Interviewer: What chemical problem does this site pose?

Designer: The target, a HAD-IA family hydrolase from Streptomyces, presents strands whose backbones need hydrogen-bond partners, hydrophobic side chains that need covering, and charged loops nearby. A binder has to accommodate them all in one pose. The structures and binding effects discussed here are computed estimates, untested by experiment.

Interviewer: The target sequence is: MSWSTPTTDRLEVQAAVTTTALPGALHFLESLPRDRWAVVTSGVTVLARARLRAAGLPTPPVLITADEVSHGKPAPDGYRMAAEKLGFAPARTVVFEDSTAGAKAGAAAGATVIGVGQRGLATDATIVVRDLRGLTWHDGVLSLAAADLLRC

The starting design, a 72-residue minibinder, is: MPLPDQAEASRELRELARRQGRPPTAADVIAVLLAHDEAARARGEPSRIRYEDGRLYLNLDGEDPPIIIALQ

Folding the sequences together gives this model.
């Protein structure tokens, strides 16, 4: 079955509206230099914007959606495109991911991948953080408390 | 790449946890990262990882690299 109904798309959008922000995400994103971050999602544009709005997050300077890439996660295409639009080599980017497919996509692009949340423990990321609280960024250095590292 | 091979480090961390019969701790993660940084320094690469006063510092390239956040 290669087709989907409009009802399925609408249900995904409704579910995204109830999603809450990952703790610390807004504060961390506000600490970053402007135009230095992107969102890469497996969702289509409508779903992605609904999820960002529901989470109270600002519009990212770069948003890469499933509509825009030839191959979705775990292929690196989205992360490569995001890095290109930001003006950086993918190998100089940091990717926060909570899914195995996304973590593989980030790694395949050459990015440093940091797992987030309990789902992040299932990824191949060496560093997994509980959430984004306590993360700081200053002069190219990412800092985190050891207490915020998730244990297996 | 600014950090050690993550797949290799992750495999080492899982193997360590298996040998010890317990899940990896924050200390295990830090030790594995520091060991990989030391090996990189021995190869002549710059240090990219510091651990001081309960905080881990990752020097990801010396400039302000972009941060990419995934949205599921």
């Amino acid at each position: 079955m290669s087709w989907s109904t409009p009802t399925t798309d609408r249900l995904e959008v409704q579910a995204a509206v109830t999603t809450t922000a990952l703790p610390g995400a807004l504060h961390f994103l506000e600490s970053l230099p402007r135009d230095r971050w992107a969102v890469v999602t497996s969702g289509v544009t409508v779903l992605a914007r609904a999820r960002l709005r529901a989470a109270g997050l600002p519009t990212p300077p770069v948003l890469i959606t499933a509509d825009e890439v030839s191959h979705g996660k775990p292929a690196p295409d989205g992360y490569r495109m995001a890095a290109e639009k930001l003006g950086f080599a993918p190998a100089r980017t940091v990717v926060f991911e909570d899914s195995t497919a996304g973590a593989k996509a980030g790694a395949a692009a050459g990015a440093t991948v940091i797992g987030v949340g309990q789902r992040g423990l299932a990824t191949d990321a060496t560093i997994v953080v509980r959430d984004l609280r306590g993360l700081t960024w200053h002069d190219g250095v990412l800092s985190l408390a050891a207490a915020d590292l998730l244990r297996c | 790449m600014p950090l050690p091979d993550q797949a290799e480090a992750s495999r080492e961390l899982r193997e360590l946890a298996r040998r010890q019969g317990r899940p990896p701790t924050a200390a295990d993660v830090i030790a594995v990262l520091l060991a990989h940084d030391e090996a990189a320094r021995a190869r002549g690469e710059p240090s990219r990882i510091r651990y001081e006063d309960g905080r881990l510092y990752l020097n990801l390239d010396g400039e302000d690299p972009p941060i990419i956040i995934a949205l599921q």

How do they meet?

Designer: The binder's third strand, residues 66 to 70, pairs with target strands around Ala38 and Val94. Its second strand runs along target Leu142 to Leu144, and its helices lie against target Thr126 and Leu149.

Interviewer: What happens with Tyr57Trp and Gln72Glu together?

Designer: The variant is a comparable predicted binder, so the starting sequence remains the working design. Trp57 covers target Val141 and Ser143 as tyrosine did. In the terminal loop, Glu72 trades hydrogen bonds to target Arg51 and Ser99 for bonds to Ser42 and a salt bridge to Lys73. It also approaches the target's negative Glu97, which may offset that gain.

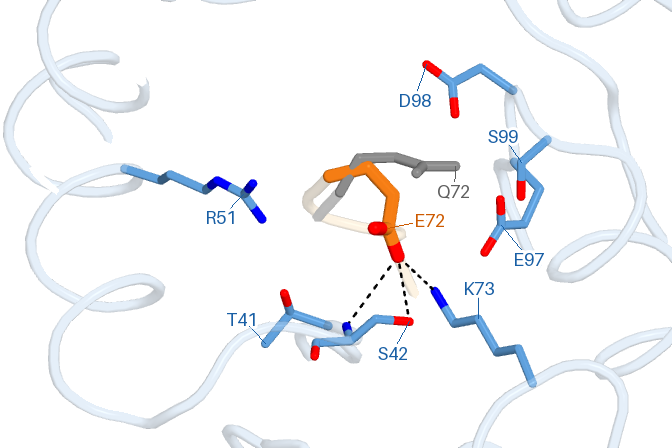
Gln72Glu, with the old side chain gray, the new one orange, and target residues including Ser42, Lys73 and Glu97 blue. In every panel, a dashed line is a polar contact in that particular model; the discussion ignores those that don't recur across predictions.

Interviewer: And Gln72His alone?

Designer: It is neither a better nor a poorer predicted binder. His72 keeps the backbone hydrogen bond to target Arg51 and rests against Asp98 instead of bonding to Ser99, apparently an even exchange. Gln72 stays.

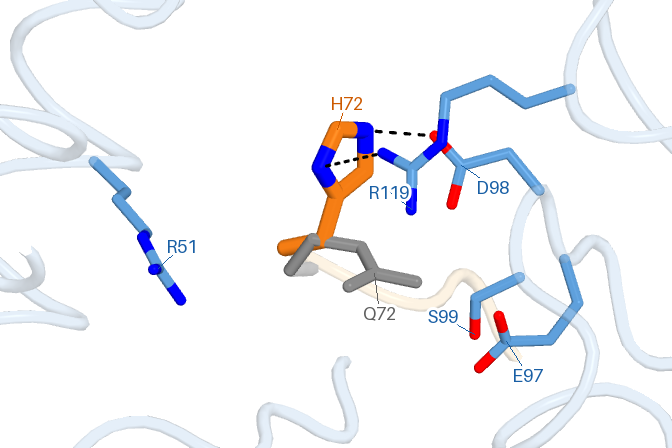
Gln72His near target Arg51, Asp98 and Ser99.

Interviewer: What about Ser10His, in the first helix?

Designer: This gives an equivalent predicted binder and is not kept. Ser10 only grazes the target loop from Asp124 to Thr126. Histidine leans on Asp124 and bonds through its backbone to Thr126, but binder Arg14 loses its salt bridge to Asp124, perhaps cancelling the benefit.

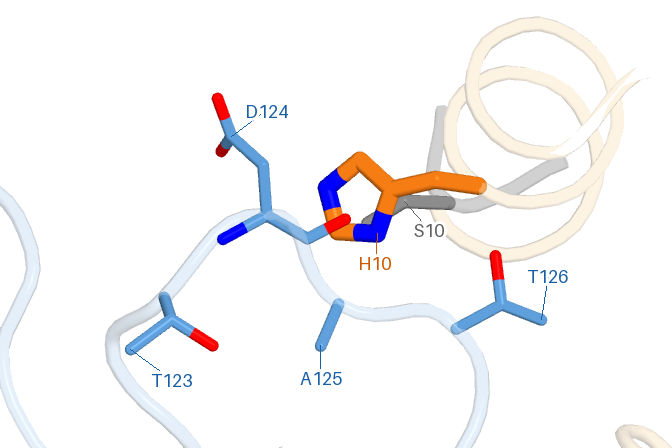
Ser10His beside target Asp124, Ala125 and Thr126.

Interviewer: And Ser10Asn?

Designer: Again a similar predicted binder, leaving Ser10 in place. The asparagine hydrogen-bonds to target Thr126 and the backbone of Asp124, yet binder Arg14 loses the same salt bridge. Both larger side chains may compete with that arginine for room.

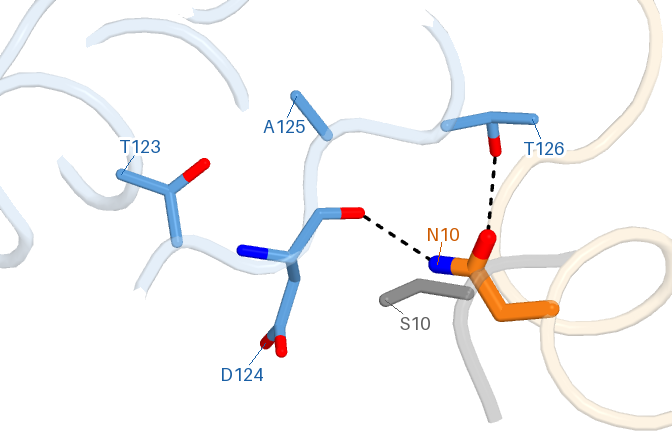
Ser10Asn beside target Asp124 and Thr126.

Interviewer: What does Glu63Asp do, in the loop before the third strand?

Designer: It leaves an essentially unchanged predicted binder and is set aside. Glu63 only brushes target Gly140 in this design, and the shorter aspartate has no lasting contact, so there seems little to lose.

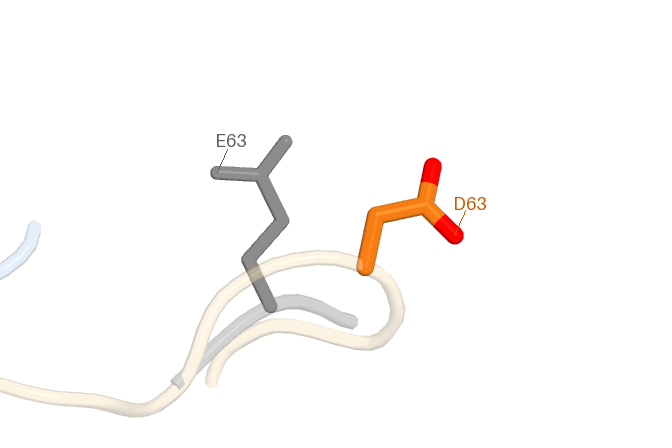
Glu63Asp, with no target residue near enough to be drawn.

Interviewer: How does Asp61Gly fare in the same loop?

Designer: It is a better predicted binder and becomes the working design. Asp61 had a salt bridge to target Arg92, which glycine hardly reaches, so the local contacts don't explain the gain. Glycine permits backbone angles that other residues resist and may let the following strand settle: binder Pro66 now meets target Arg36, and binder Ile68 gains target Ala38 while losing Val95.

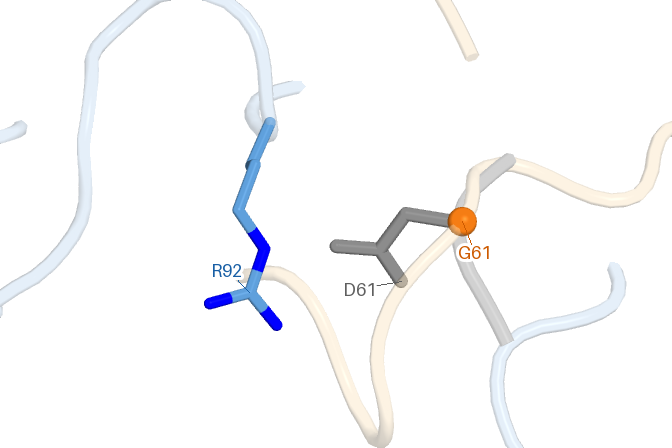
Asp61Gly next to target Arg92.

Interviewer: What about Leu60Met with Pro65Ser?

Designer: The pair makes an evenly matched predicted binder and is not retained. Met60 still covers target Val94, but exchanges Trp137 for Thr112 and loses the backbone pairing with Gly140. Ser65 largely gives up proline's packing against target Arg92, Trp137 and Gly140. The contacts leave it unclear why these losses cost so little.

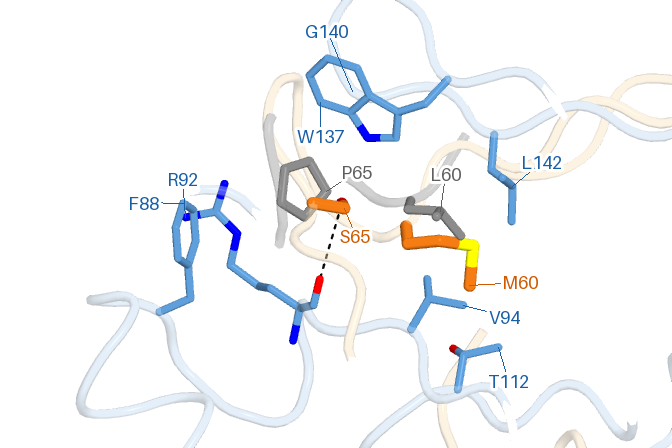
Leu60Met and Pro65Ser among target Arg92, Val94, Thr112, Trp137 and Gly140.

Interviewer: And Met1Gly with Ser10Thr?

Designer: That variant is a better predicted binder, and both edits enter the working design. The binder's first residue scarcely meets the target either way. Ser10 was by now resting on target Asp124; Thr10 keeps that contact and hydrogen-bonds to Thr126 and the backbone from Asp124 to Thr126. Its branched shape may hold the hydroxyl toward the loop. That is a plausible source of the gain, though the edits come together and neither can be credited alone.

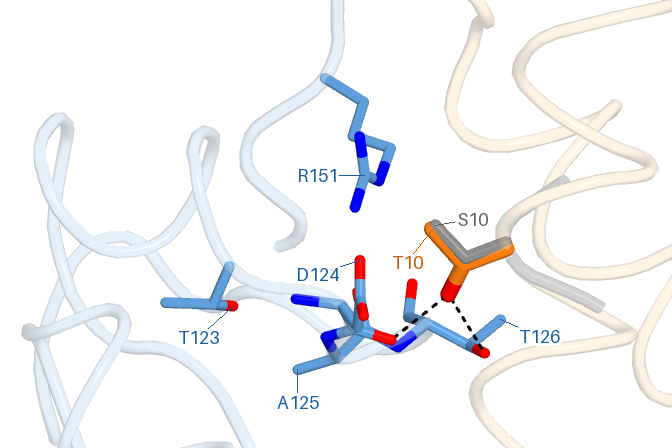
Ser10Thr against target Asp124, Ala125 and Thr126.

Interviewer: What happens with Pro66Val, at the start of the third strand?

Designer: A better predicted binder results, and Val66 is carried forward. It keeps proline's packing on target Arg36, Phe88 and Thr93, loses Leu86, and adds a backbone hydrogen bond with Arg92 to the existing pairing with Val94. Proline lacks a backbone NH, whereas valine has one and favors strands, which probably helps. Elsewhere, binder Pro2 settles on target Ala91 and Gly110, and binder Leu3 bonds to target Thr112.

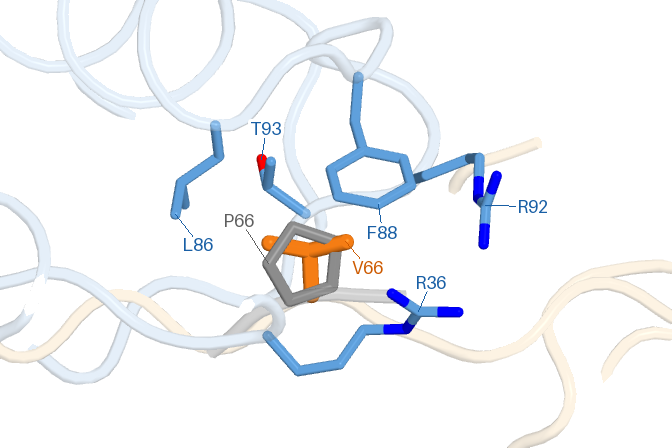
Pro66Val near target Arg36, Phe88, Arg92 and Thr93.

Interviewer: And Val66Tyr?

Designer: This is a far poorer predicted binder, so valine stays. Tyrosine preserves the backbone pairing, reaches target Asp35 and Leu86 and hydrogen-bonds to Arg36, but leaves Thr93. Binder Pro2 also loses its packing. The ring may be too bulky to sit here without shifting the binder.

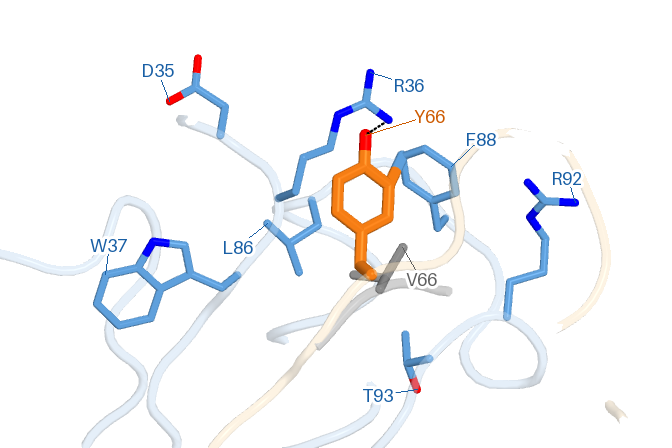
Val66Tyr among target Asp35, Arg36, Leu86 and Phe88.

Interviewer: What about Ile68Leu, further along that strand?

Designer: Leucine makes it a poorer predicted binder and is dropped. Ile68 packs against target Val40, Tyr79, Thr93 and Val95 and pairs with the backbone of Val94 and Phe96. Leu68 loses all of that, merely skimming Ala38 and Phe96. The two are isomers, so isoleucine's branch next to the backbone probably matters for fit and strand shape.

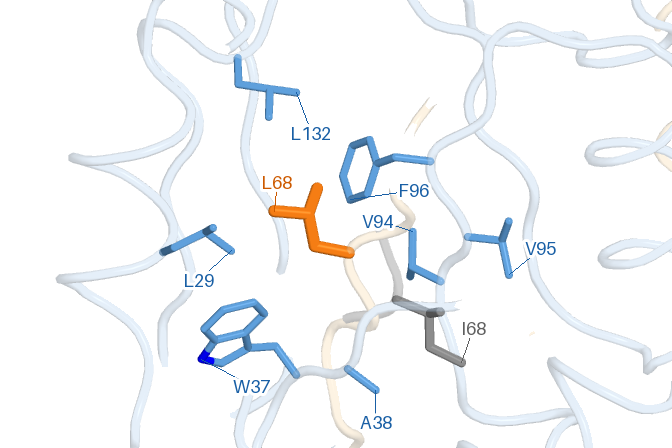
Ile68Leu near target Ala38, Val94, Val95 and Phe96.

Interviewer: How do Pro2Glu and Thr10Ala fare together?

Designer: They yield a much poorer predicted binder, and neither is kept. In the opening loop, Glu2 loses proline's packing on target Ala91 and Gly110. Ala10 has no hydroxyl and retains only a backbone hydrogen bond to target Thr126. Either loss could matter, and this variant cannot separate them.

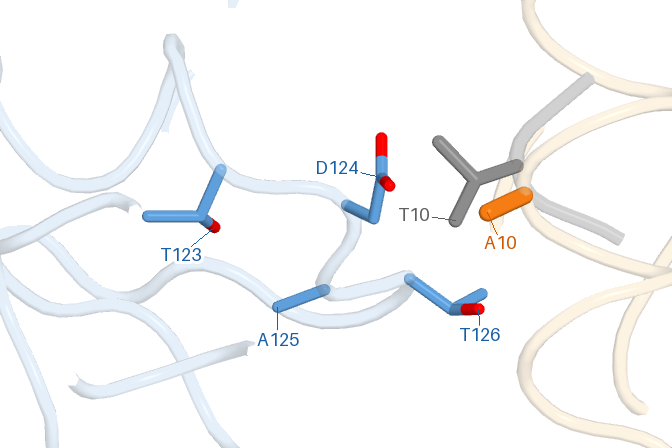
Thr10Ala beside target Asp124, Ala125 and Thr126.

Interviewer: And Leu3Asp with Pro24Val?

Designer: The combination is a poorer predicted binder, so the working design stands. Leu3 packed on target Thr112 and bonded to it through the backbone, while the charged Asp3 finds no stable partner. Val24, in the loop before the second helix, replaces proline's packing on target Cys152 with a backbone bond to it and contact with Arg151. Losing the leucine may outweigh that, but neither edit is isolated.

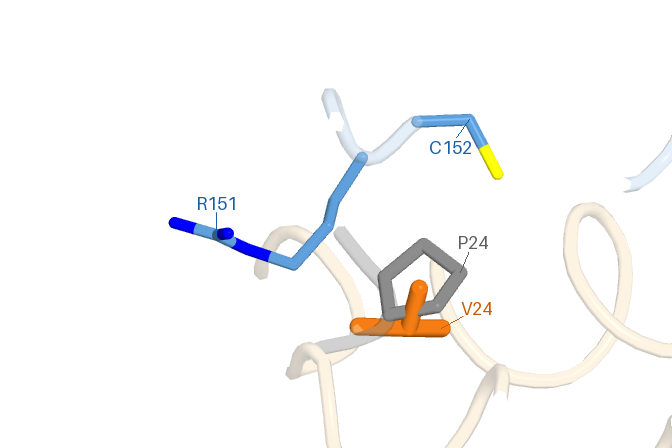
Pro24Val near target Arg151 and Cys152.

Interviewer: What does Arg55Thr do in the second strand?

Designer: It produces a markedly poorer predicted binder and is discarded. Arg55 lies along target Ser143 to Ala145 and hydrogen-bonds to Gly134, Thr136 and Ser143. Threonine makes only glancing contact. With no salt bridge involved, arginine's value appears to lie in its reach and its hydrogen-bond donors.

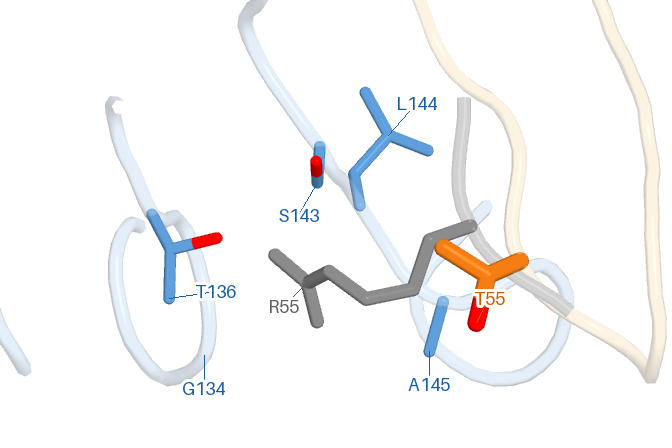
Arg55Thr near target Gly134, Thr136 and Ser143.

Interviewer: What about Val66Ile?

Designer: The variant is a far poorer predicted binder, and Val66 remains. Isoleucine touches the same target Arg36, Phe88 and Thr93, but the backbone bond to Arg92 disappears, as do the contacts of binder Pro2 and the bond from Leu3. Tyrosine kept the Arg92 bond and also fared badly, so limited room is a likelier shared cause, though the contacts don't fully explain so large a drop.

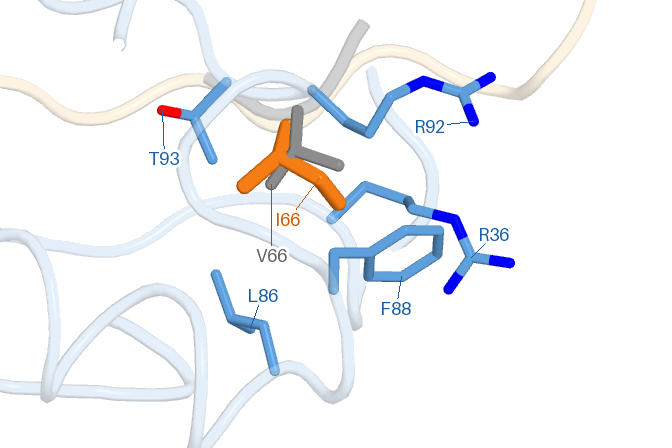
Val66Ile near target Arg36, Phe88, Arg92 and Thr93.

Interviewer: And Thr10Val?

Designer: Valine gives a much poorer predicted binder, so Thr10 stays. It has nearly the same shape, with a methyl replacing the hydroxyl, and packs on target Asp124 and Thr126 without threonine's hydrogen bonds. This points to the hydroxyl as important. Since serine also has one, and asparagine's bonds brought no gain, the position seems to need polarity and fit together.

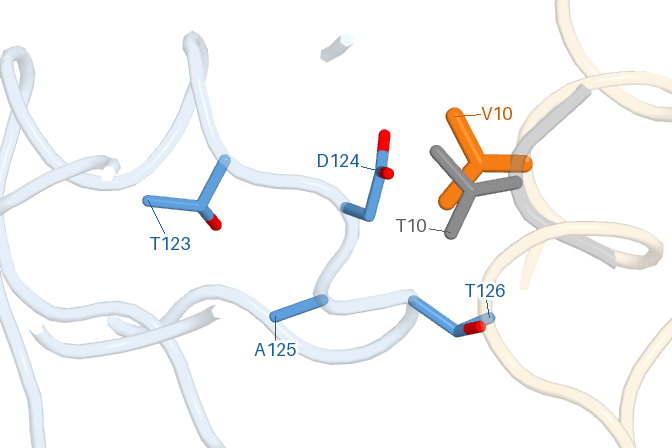
Thr10Val against target Asp124, Ala125 and Thr126.

Interviewer: What happens with Val29Leu and Glu63Gln?

Designer: Together they make a far poorer predicted binder and are not adopted. In the second helix, Leu29 keeps valine's contact with target Leu149 and adds Thr126. Glu63 forms a salt bridge with target Arg92 in the working design, and neutral Gln63 loses it. Lost charge pairing and added bulk could both contribute.

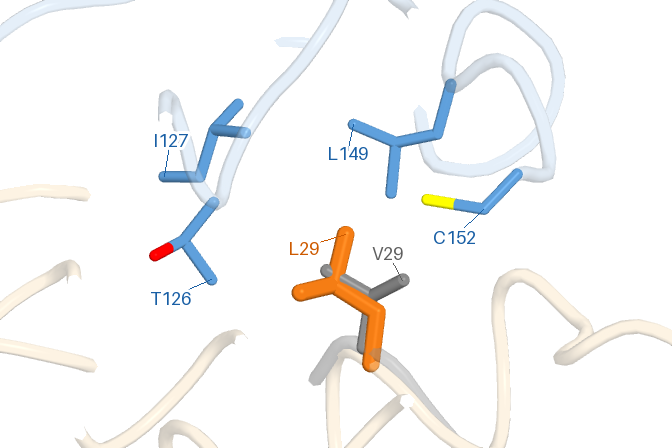
Val29Leu near target Thr126, Ile127 and Leu149.

Interviewer: How about Leu71Arg, just past the third strand?

Designer: It is a drastically poorer predicted binder, so leucine remains. Leu71 nestles among target Val39, Thr41, Ala48 and Leu52, with backbone bonds to Val40 and Thr41. Arg71 loses these and only grazes Thr19 and Arg51. A long, charged side chain is probably a poor fit for this mostly hydrophobic pocket.

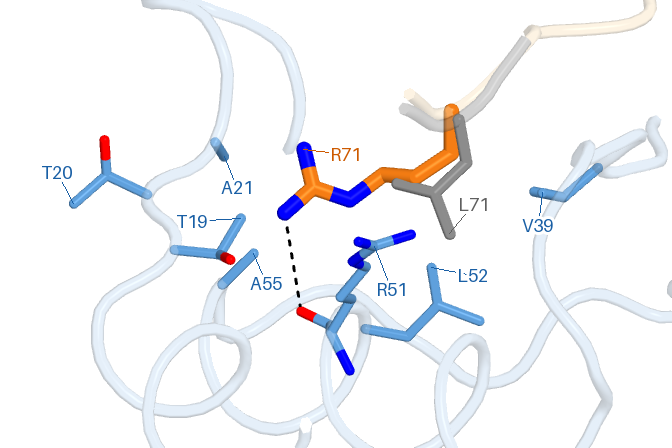
Leu71Arg near target Thr19, Val39, Arg51 and Leu52.

Interviewer: And Glu63Gln by itself?

Designer: Alone, it is a poorer predicted binder and is not kept. Gln63 barely reaches target Arg92 and Gly140, and the salt bridge is gone. The earlier Glu63Asp edit removed no such bridge, which may be why it was tolerated. The drop here is smaller than with Val29Leu included, suggesting that the leucine adds a cost of its own.

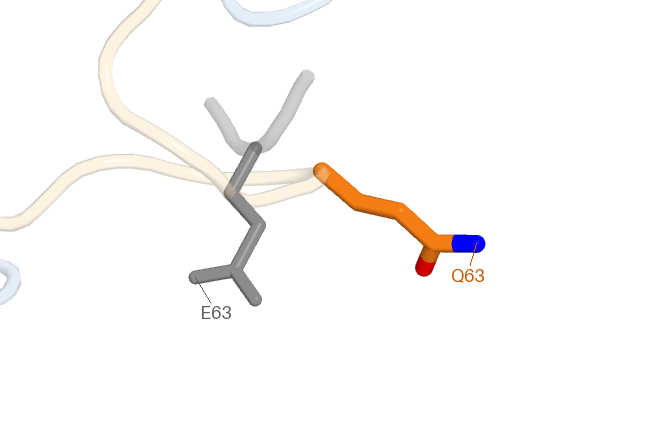
Glu63Gln, with the old binder laid onto the new pose and no target residue near enough to be drawn.

Interviewer: Which design comes out best overall?

Designer: The one carrying Met1Gly, Ser10Thr, Asp61Gly and Pro66Val. It is a far better predicted binder than the start, and its modelled interface is confident.

Its sequence is: GPLPDQAEATRELRELARRQGRPPTAADVIAVLLAHDEAARARGEPSRIRYEDGRLYLNLGGEDPVIIIALQ

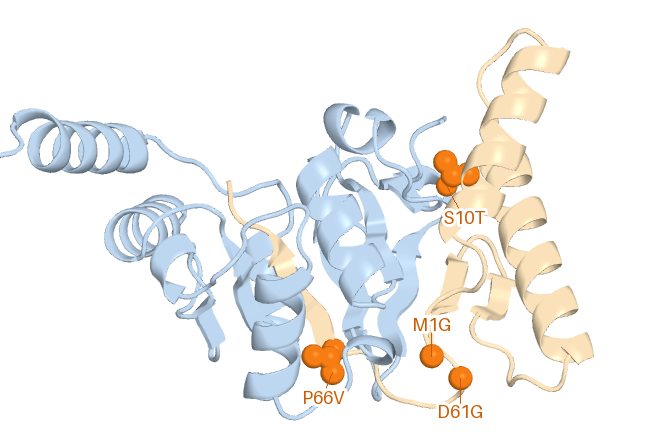
The final complex, with the target pale blue, the binder pale orange, and side chains that differ from the start as orange spheres.

Interviewer: So what does this target want from a binder?

Designer: The predictions favor a well-fitted hydrophobic strand at binder positions 66 to 70, paired with the target backbone on both sides. That means compact valine at 66, isoleucine at 68, and leucine at 71 for the pocket by target Leu52. Binder Ile67 and Ile69 also pack against the target, though no variant changes them.

Around that strand, they favor threonine at binder position 10 for the target's Asp124 loop, arginine at 55 to reach target Gly134 and Thr136, glycine at 61, and glutamate at 63 facing target Arg92. Binder Pro2 and Leu3 look worth preserving, since their contacts weaken in many poorer variants, while positions 57, 60, 65 and 72 appear more tolerant.

The predictions argue against side chains larger than valine at 66, leucine at 68, a charge at 71, a short side chain at 55, and removing the hydroxyl at 10 or the charge at 63. Even a small change in shape can matter more here than an added contact.